The target was the bacterial molybdopterin synthase sulfur carrier subunit.

Target sequence: MMSKIRTTIKFFASMKDAIGERERTVLLPEGSNVDYILKDLKNQYPKLAKMIDCSFIALNEEYALKHTLLKEGDSLAIIPPVSGG

Starting nanobody, numbered sequentially along the chain: QVQLQESGGGLVQAGGSLRLSCAASGNISSIGKMGWYRQAPGKERELVASIGVLGFSYYADSVKGRFTISRDNAKNTVYLQMNSLKPEDTAVYYCAAERYGPSNFHRGGPSDIDYWGQGTQVTVSS

In silico complex, binder last:
């Protein structure tokens, strides 16, 4: 049996509007990283790929790189940019 | 190596319901999106529904509102609840999974299927 970690994904602003949810908590395989979450979203919502790529990603309220590993109870925020015209 | 085992197929009258299950086993740590395809005789295999690791789902237009896909990541199992079945839903239903994990994910597109089940027959009589 593979170990699982619980992660909460939070969607802000236009990301929240596009997904239709403010947050979702999921069980992920141990060893998952930030990129795993982002790629799963882009695969399921191809039209959001650019928005996701341009988003600020915070793990537990701190900037996170795509390769940053997730831990049990982590909270990942996806914060899209404000349109600058 | 990953094995996908379907169950729940059978014969049902039009208007009836069936629930398909697909359990993944083996080297499952790298499994990403999972879903169901179907193939009627003389036709190409077509996507019915898919669901990502985060639980977000997609449905073909022909099944929207009638079929519901769900995923239990603790059991590595995907379910397809098929309601209001029609004769045109008759097909072999295949469980499918895309391979990706934290370090290997870069497989895009709905047609990048790495693993297939053996298929389960669903027959809807009029």

All structures here were computed, and every statement about binding reflects a prediction for the modelled interface rather than a measurement.

The first step was Tyr58→Arg, in the binder's CDR2, where the tyrosine only grazed the target's Gln44. Predicted affinity increased, and the variant became the parent sequence, the best design so far and the basis for further edits. The arginine lay lightly against the target's Gln44, Tyr45 and Pro46. Its long, flexible side chain may have followed this surface better than a rigid ring, although such faint contacts did not fully explain the gain.

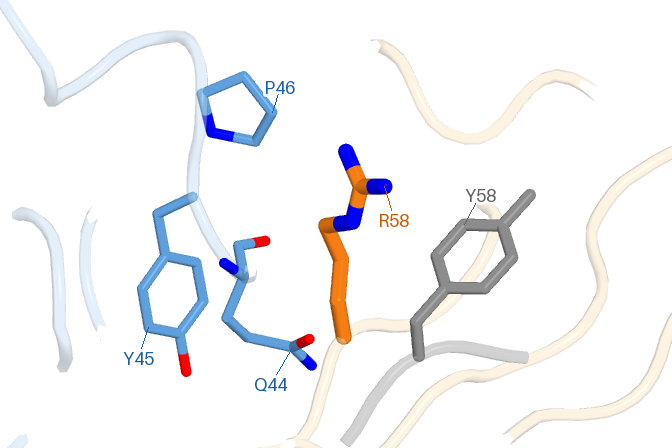
Tyr58→Arg beside the target's Gln44, Tyr45 and Pro46, with the old side chain in gray, the new one in orange and target residues in blue. Only one of the repeated predictions is pictured each time, with dashes for its possible hydrogen bonds; some don't hold up in repeat predictions, and the text doesn't count them.

In CDR3, Tyr100→Ser removed a ring that rested on Tyr36 in a target helix. Computed binding was about the same, and the parent sequence was retained. The serine made no lasting contact, and the binder's Leu54 also lost a backbone hydrogen bond with the target's Asp40. The contact between the tyrosines apparently contributed little.

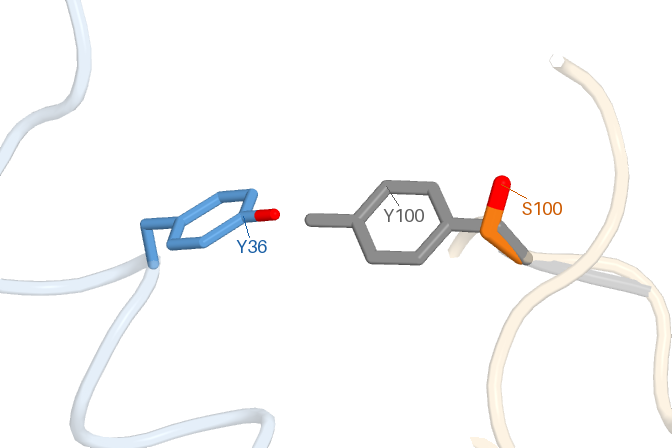
Tyr100→Ser near the target's Tyr36.

The next step combined Gly52→His and Ser57→Met in CDR2. The glycine had brushed the target's Asp40 and Gln44, while the serine formed a backbone hydrogen bond with the target's Tyr45. The pair ranked far lower and was discarded. No reliable binding pose emerged. Both edits added bulk close to the target, so crowding was plausible, but neither could be singled out.

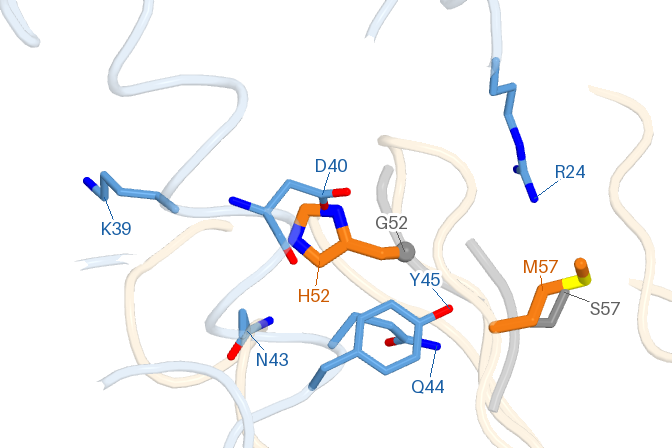
Gly52→His and Ser57→Met overlaid on the parent's pose, near the target's Asp40, Gln44 and Tyr45.

Tyr100→Phe kept the binder's ring that lay on the target's Tyr36 but removed its hydroxyl. The ranking hardly moved, so tyrosine stayed. Phenylalanine touched the target's Lys39 and Asp40 as well as Tyr36, yet the broader contact brought no predicted advantage, again suggesting that little depended on this side chain.

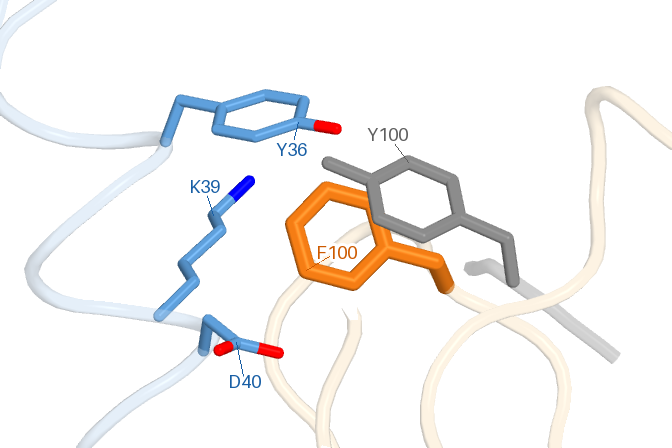
Tyr100→Phe with the target's Tyr36, Lys39 and Asp40.

Ser50→His changed a CDR2 residue that engaged the target's Gln44 through both side-chain and backbone hydrogen bonds. The result was a large predicted loss, and the edit was dropped. The variant could not be placed on the target with confidence. Histidine can form hydrogen bonds too, but its ring probably could not fit where the small hydroxyl had sat.

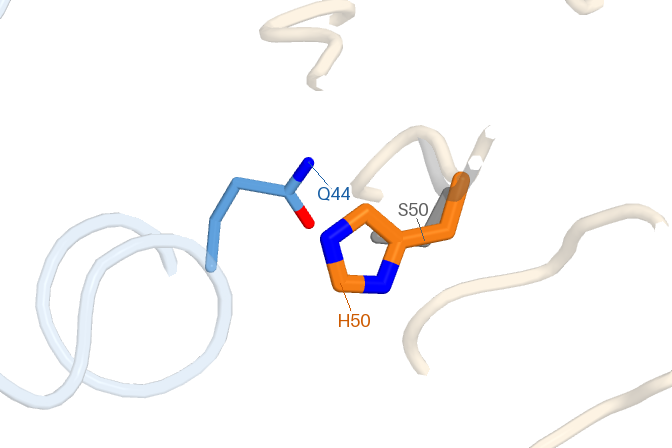
Ser50→His beside the target's Gln44.

Gly52→Ser gave a side chain to the CDR2 position that had only skimmed the target's Asp40 and Gln44. This variant outperformed the parent sequence in silico and replaced it, carrying Arg58 along. The serine donated a hydrogen bond to Asp40 and nestled against Gln44, while the binder's Phe105 lost its contact with the target's Lys42. A hydroxyl is a good partner for a carboxylate, and serine was probably small enough to supply one without pushing the loop away from the helix.

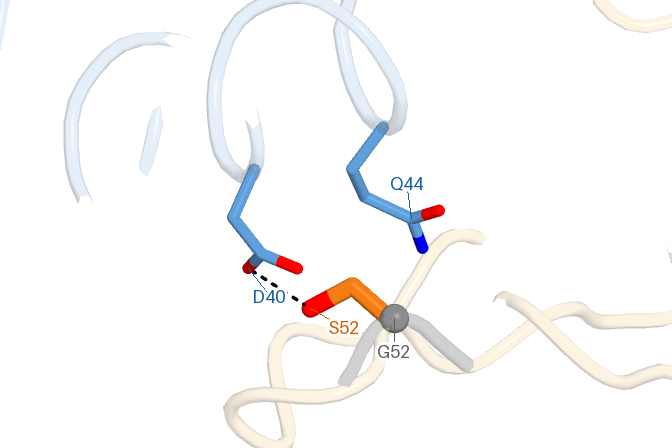
Gly52→Ser with the target's Asp40 and Gln44.

Leu54→Tyr came next. This CDR2 leucine lay between Val26 and Leu28 on a target strand and Tyr36, Ile37 and Asp40 on a target helix, and also made a backbone hydrogen bond with Asp40. Computed binding went down sharply, and leucine was kept. The prediction gave no dependable pose. The largely hydrophobic site between strand and helix was likely too confined for a long, flat ring ending in a hydroxyl.

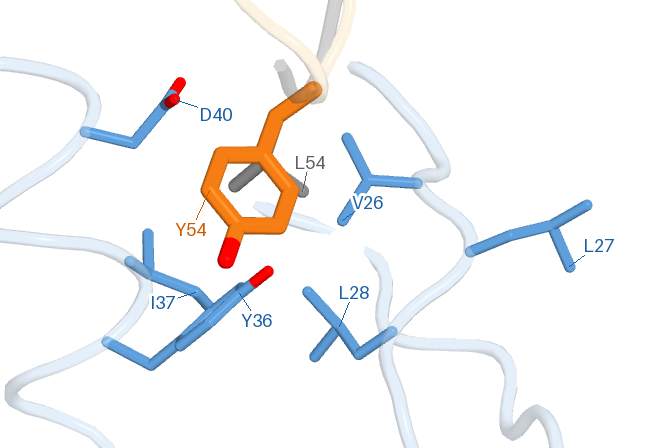
Leu54→Tyr overlaid on the parent's pose, among the target's Val26, Leu28, Tyr36, Ile37 and Asp40.

Leu54→Val tried a shorter aliphatic side chain in the same site between the target's strand and helix. It ranked far below the parent sequence and was not adopted. Valine preserved the backbone hydrogen bond and still touched the target's Val26, Leu28, Tyr36 and Asp40, but no longer reached Ile37. Hydrophobic character alone was therefore insufficient: leucine's extra length probably filled space that valine left empty.

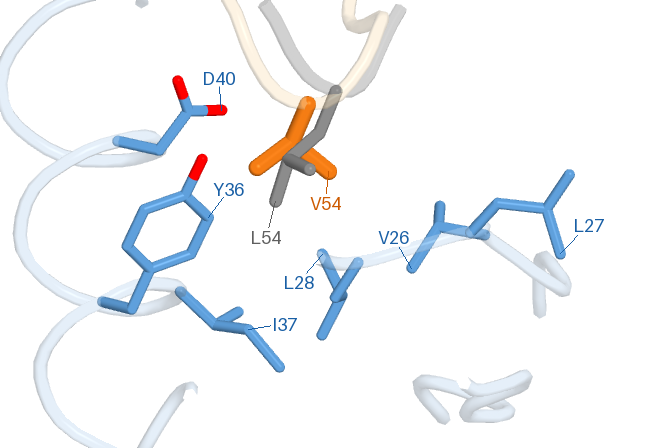
Leu54→Val among the target's Val26, Leu28, Tyr36, Ile37 and Asp40.

With Ser50→Arg, the binder's serine that hydrogen-bonded to the target's Gln44 gave way to a long cationic residue. Predicted affinity decreased steeply, leaving the parent sequence in place. The modelled complex was too uncertain to assign contacts. Arginine is rich in hydrogen-bond donors, but, like histidine, it presumably needed more room than this position offered.

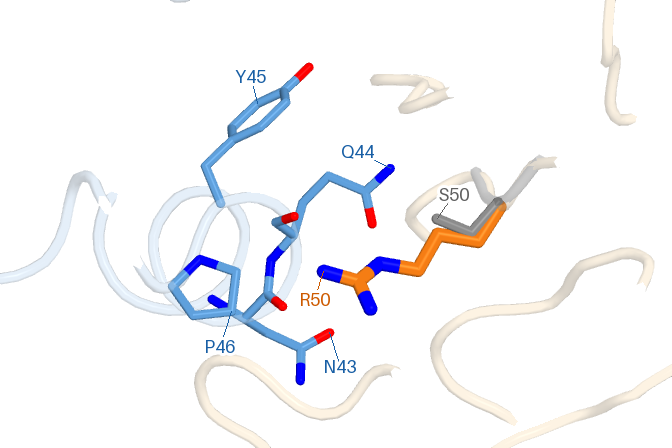
Ser50→Arg overlaid on the parent's pose, near the target's Asn43, Gln44, Tyr45 and Pro46.

Asn104→Asp and Gly108→Tyr were then made together in CDR3, where neither original residue had a persistent contact with the target. Computed binding was essentially unchanged, and neither edit was carried forward. The aspartate found no steady partner, and the tyrosine only brushed the target's Asn43. Added charge and aromatic surface seemed to offer little where they scarcely met the target.

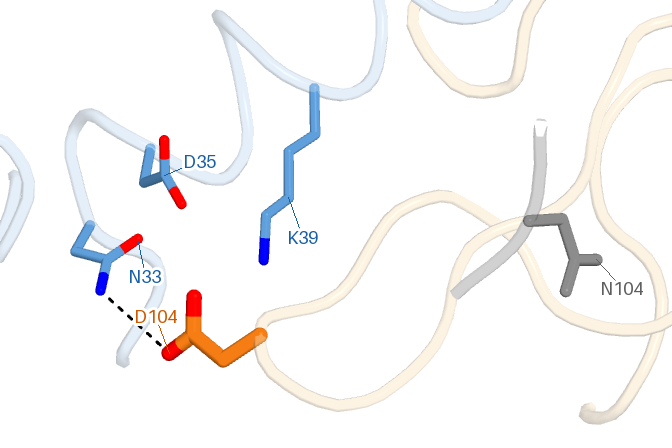
Asn104→Asp, with the parent overlaid on the variant's pose, near the target's Asn33, Asp35 and Lys39.

Leu54→Glu put a carboxylate in place of the binder's leucine that contacted the target's Val26, Leu28, Tyr36, Ile37 and Asp40. The variant underperformed heavily in silico and was set aside. It had no credible pose. Burying a charge among nonpolar side chains is costly because it must shed water, and the neighboring Asp40 would probably have added repulsion.

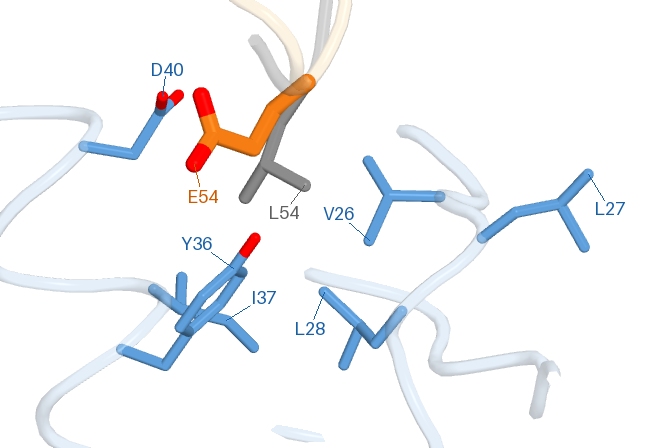
Leu54→Glu overlaid on the parent's pose, among the target's Val26, Leu28, Tyr36, Ile37 and Asp40.

Ser50→Tyr retained a hydroxyl at the binder position bonded to the target's Gln44, but mounted it on an aromatic ring. A large predicted loss followed, and serine remained. No well-defined complex was obtained. The tyrosine hydroxyl lies much farther from the backbone, so it was unlikely to reproduce the serine's geometry even if the ring could be accommodated.

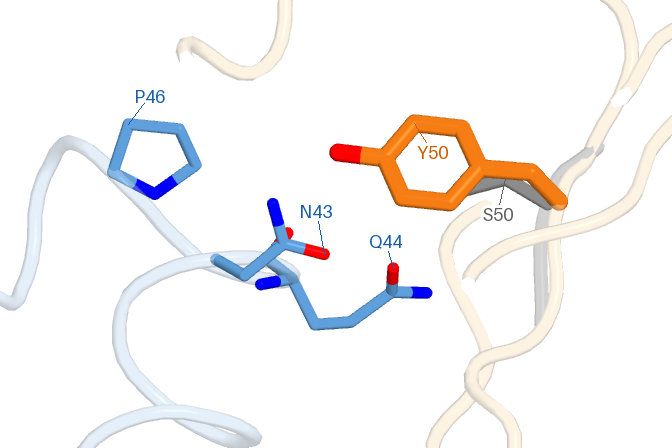
Ser50→Tyr overlaid on the parent's pose, near the target's Asn43, Gln44 and Pro46.

Tyr100→Val exchanged the CDR3 ring resting on the target's Tyr36 for a small branched side chain. The variant ranked level with the parent sequence, which was kept. Valine had no regular contact with the target. Since serine, phenylalanine and valine all performed much like tyrosine, this position appeared to be a tolerant edge of the interface.

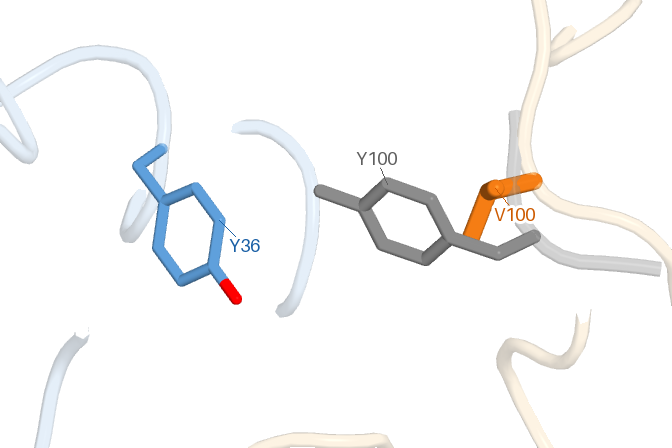
Tyr100→Val near the target's Tyr36.

Ser50→Gln offered a neutral, flexible amide in place of the binder's hydroxyl that bonded to the target's Gln44. Computed binding fell a long way, and the edit was rejected. The pose was again unresolved. Histidine, arginine, tyrosine and glutamine differ in charge and shape but are all larger than serine, which made limited space the simplest explanation for their shared outcome.

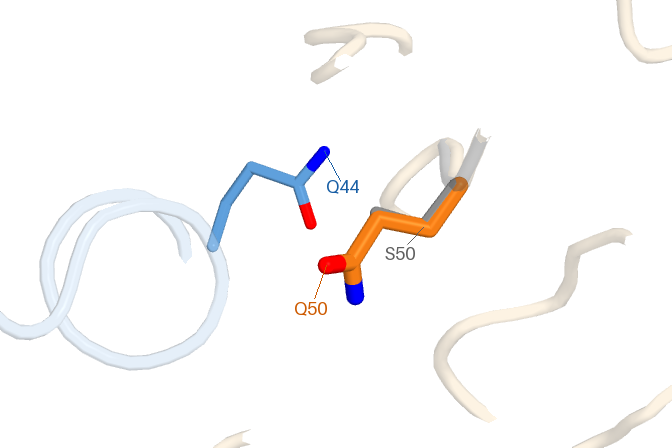
Ser50→Gln overlaid on the parent's pose, beside the target's Gln44.

Another step paired Phe56→Glu in CDR2 with Gly108→Asp in CDR3. The phenylalanine had been surrounded by the target's Ile9, Phe11, Ile19, Arg24, Val26, Leu41 and Tyr45, with a backbone hydrogen bond to Gln44; the glycine had no steady contact. Predicted affinity decreased greatly, and both edits were abandoned. The variant lacked a trustworthy pose. Replacing a ring in a mostly hydrophobic pocket with a charge was the likelier cause, though the effects of the two edits were not separated.

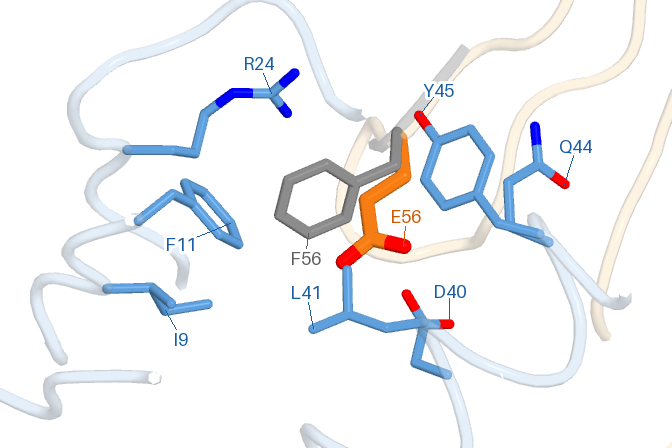
Phe56→Glu overlaid on the parent's pose, among the target's Ile9, Phe11, Arg24, Leu41 and Tyr45.

Leu54→Tyr was revisited together with Tyr100→Trp, enlarging both the binder residue lodged between the target's strand and helix and the one lying on the target's Tyr36. The combination ranked far lower, so the parent sequence stood. No convincing pose was found. Tyr54 alone had already produced a large predicted loss and could account for this one; the tryptophan did not rescue it, and its own effect remained unknown.

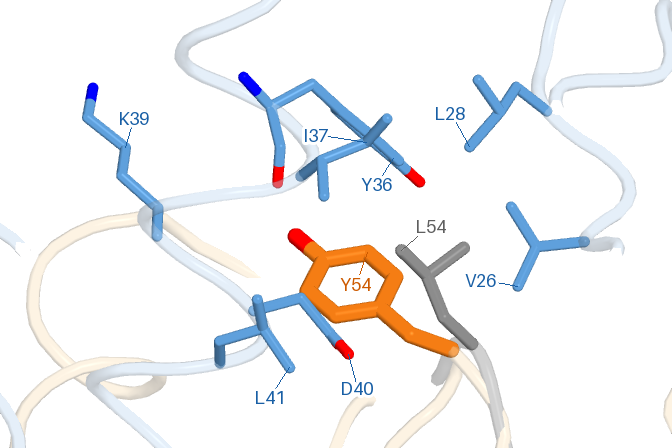
Leu54→Tyr overlaid on the parent's pose, with the target's Val26, Leu28, Tyr36, Ile37 and Asp40.

Gly55→Tyr altered the CDR2 residue between Leu54 and Phe56, which made a backbone hydrogen bond with Arg24 on a target strand. In silico the variant fell far short of the parent sequence and was not pursued. Its placement on the target was uncertain. Glycine allows close backbone approach and turn conformations that other residues disfavor, so tyrosine may have clashed with the strand or distorted the loop presenting its hydrophobic neighbors.

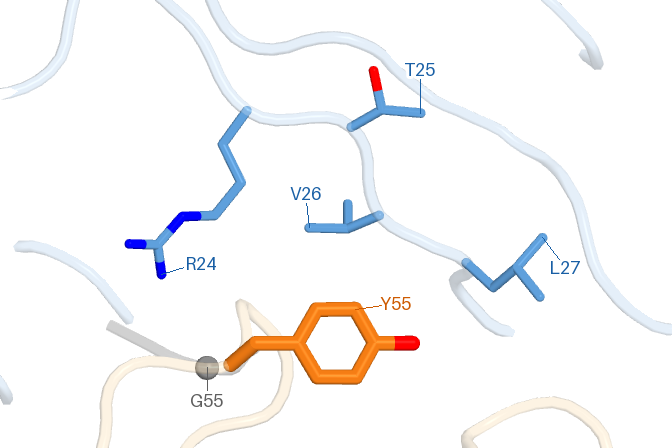
Gly55→Tyr beside the target's Arg24, Thr25, Val26 and Leu27.

Lys33→Pro in CDR1 was combined with His106→Ser in CDR3. The lysine had hydrogen-bonded to the backbone of the target's Asn43, and the histidine had both bonded to and pressed against that same residue. Computed binding went down, and the edits were left behind. Proline still touched Asn43 but had no donor to offer, while the serine only grazed the target's Pro46. The binder's Glu98 also lost its hydrogen bond to Asn43, although its Tyr100 gained contact with the target's Lys39. Loss of the polar network around Asn43 probably explained the decline, which could not be assigned to either edit alone.

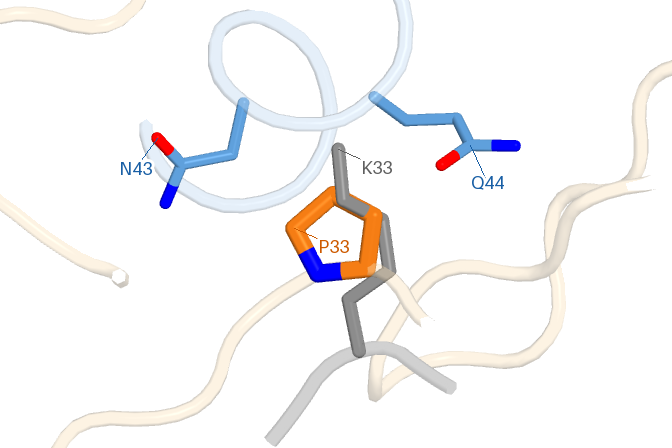
Lys33→Pro with the target's Asn43 and Gln44.

Ser57→Thr in CDR2 was made alongside Pro102→Asp in CDR3. The serine had formed a backbone hydrogen bond with the target's Tyr45, and the proline had no consistent contact. The pair yielded a predicted gain and entered the parent sequence. Threonine maintained the bond to Tyr45, and the aspartate formed a salt bridge with Lys39 on the target helix. That charge pairing was an attractive explanation, but the threonine's added methyl group or the removal of proline's backbone constraint could also have contributed.

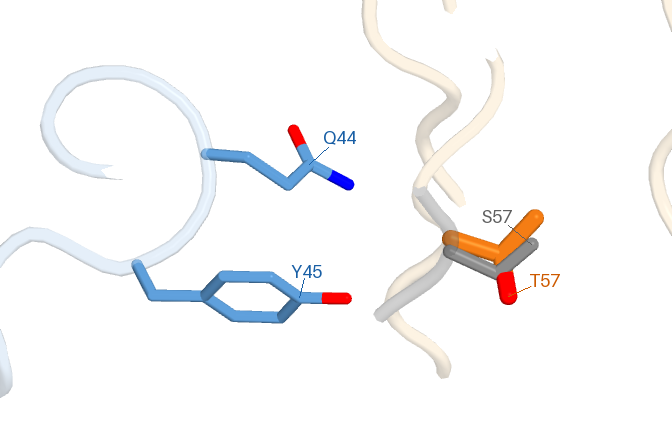
Ser57→Thr beside the target's Gln44 and Tyr45.

This variant was the best overall. It carried Gly52→Ser, Ser57→Thr, Tyr58→Arg and Pro102→Asp, ranked far higher than the starting nanobody, and had a confidently predicted interface.

Final sequence: QVQLQESGGGLVQAGGSLRLSCAASGNISSIGKMGWYRQAPGKERELVASISVLGFTRYADSVKGRFTISRDNAKNTVYLQMNSLKPEDTAVYYCAAERYGDSNFHRGGPSDIDYWGQGTQVTVSS

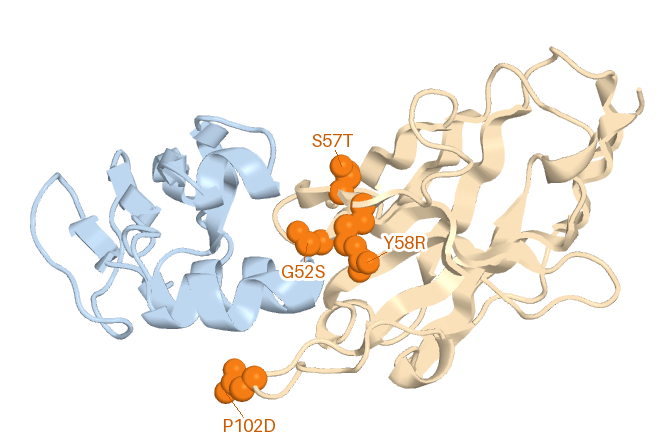
The whole final complex, with the target in pale blue, the binder in pale orange and side chains that differ from the start as orange spheres.

Taken together, the predictions favored an interface carried mainly by CDR2. At its center, the binder's Leu54 fitted between the target's Val26, Leu28, Tyr36 and Ile37, where shorter, aromatic and charged replacements all fared much worse. The binder's Phe56 occupied the adjoining pocket formed by the target's Ile9, Phe11, Leu41 and Tyr45, and appeared to need its hydrophobic ring, though it was only changed as part of a pair. Between them, glycine was preferred to a bulky residue at position 55, next to the target's Arg24.

Around this core, the predictions favored small hydroxyl residues in the binder: Ser50 for the target's Gln44, Ser52 for its Asp40 and, less certainly, Thr57 beside its Tyr45. They also favored Arg58 along the target's Gln44 and Tyr45, retention of the binder's polar contacts with Asn43, and probably an acidic residue at 102 opposite the target's Lys39. Binder position 100 accepted varied side chains with little predicted effect. The changes to avoid were added bulk at 50 or 55, a poorer fit at 54, and charge in either hydrophobic site.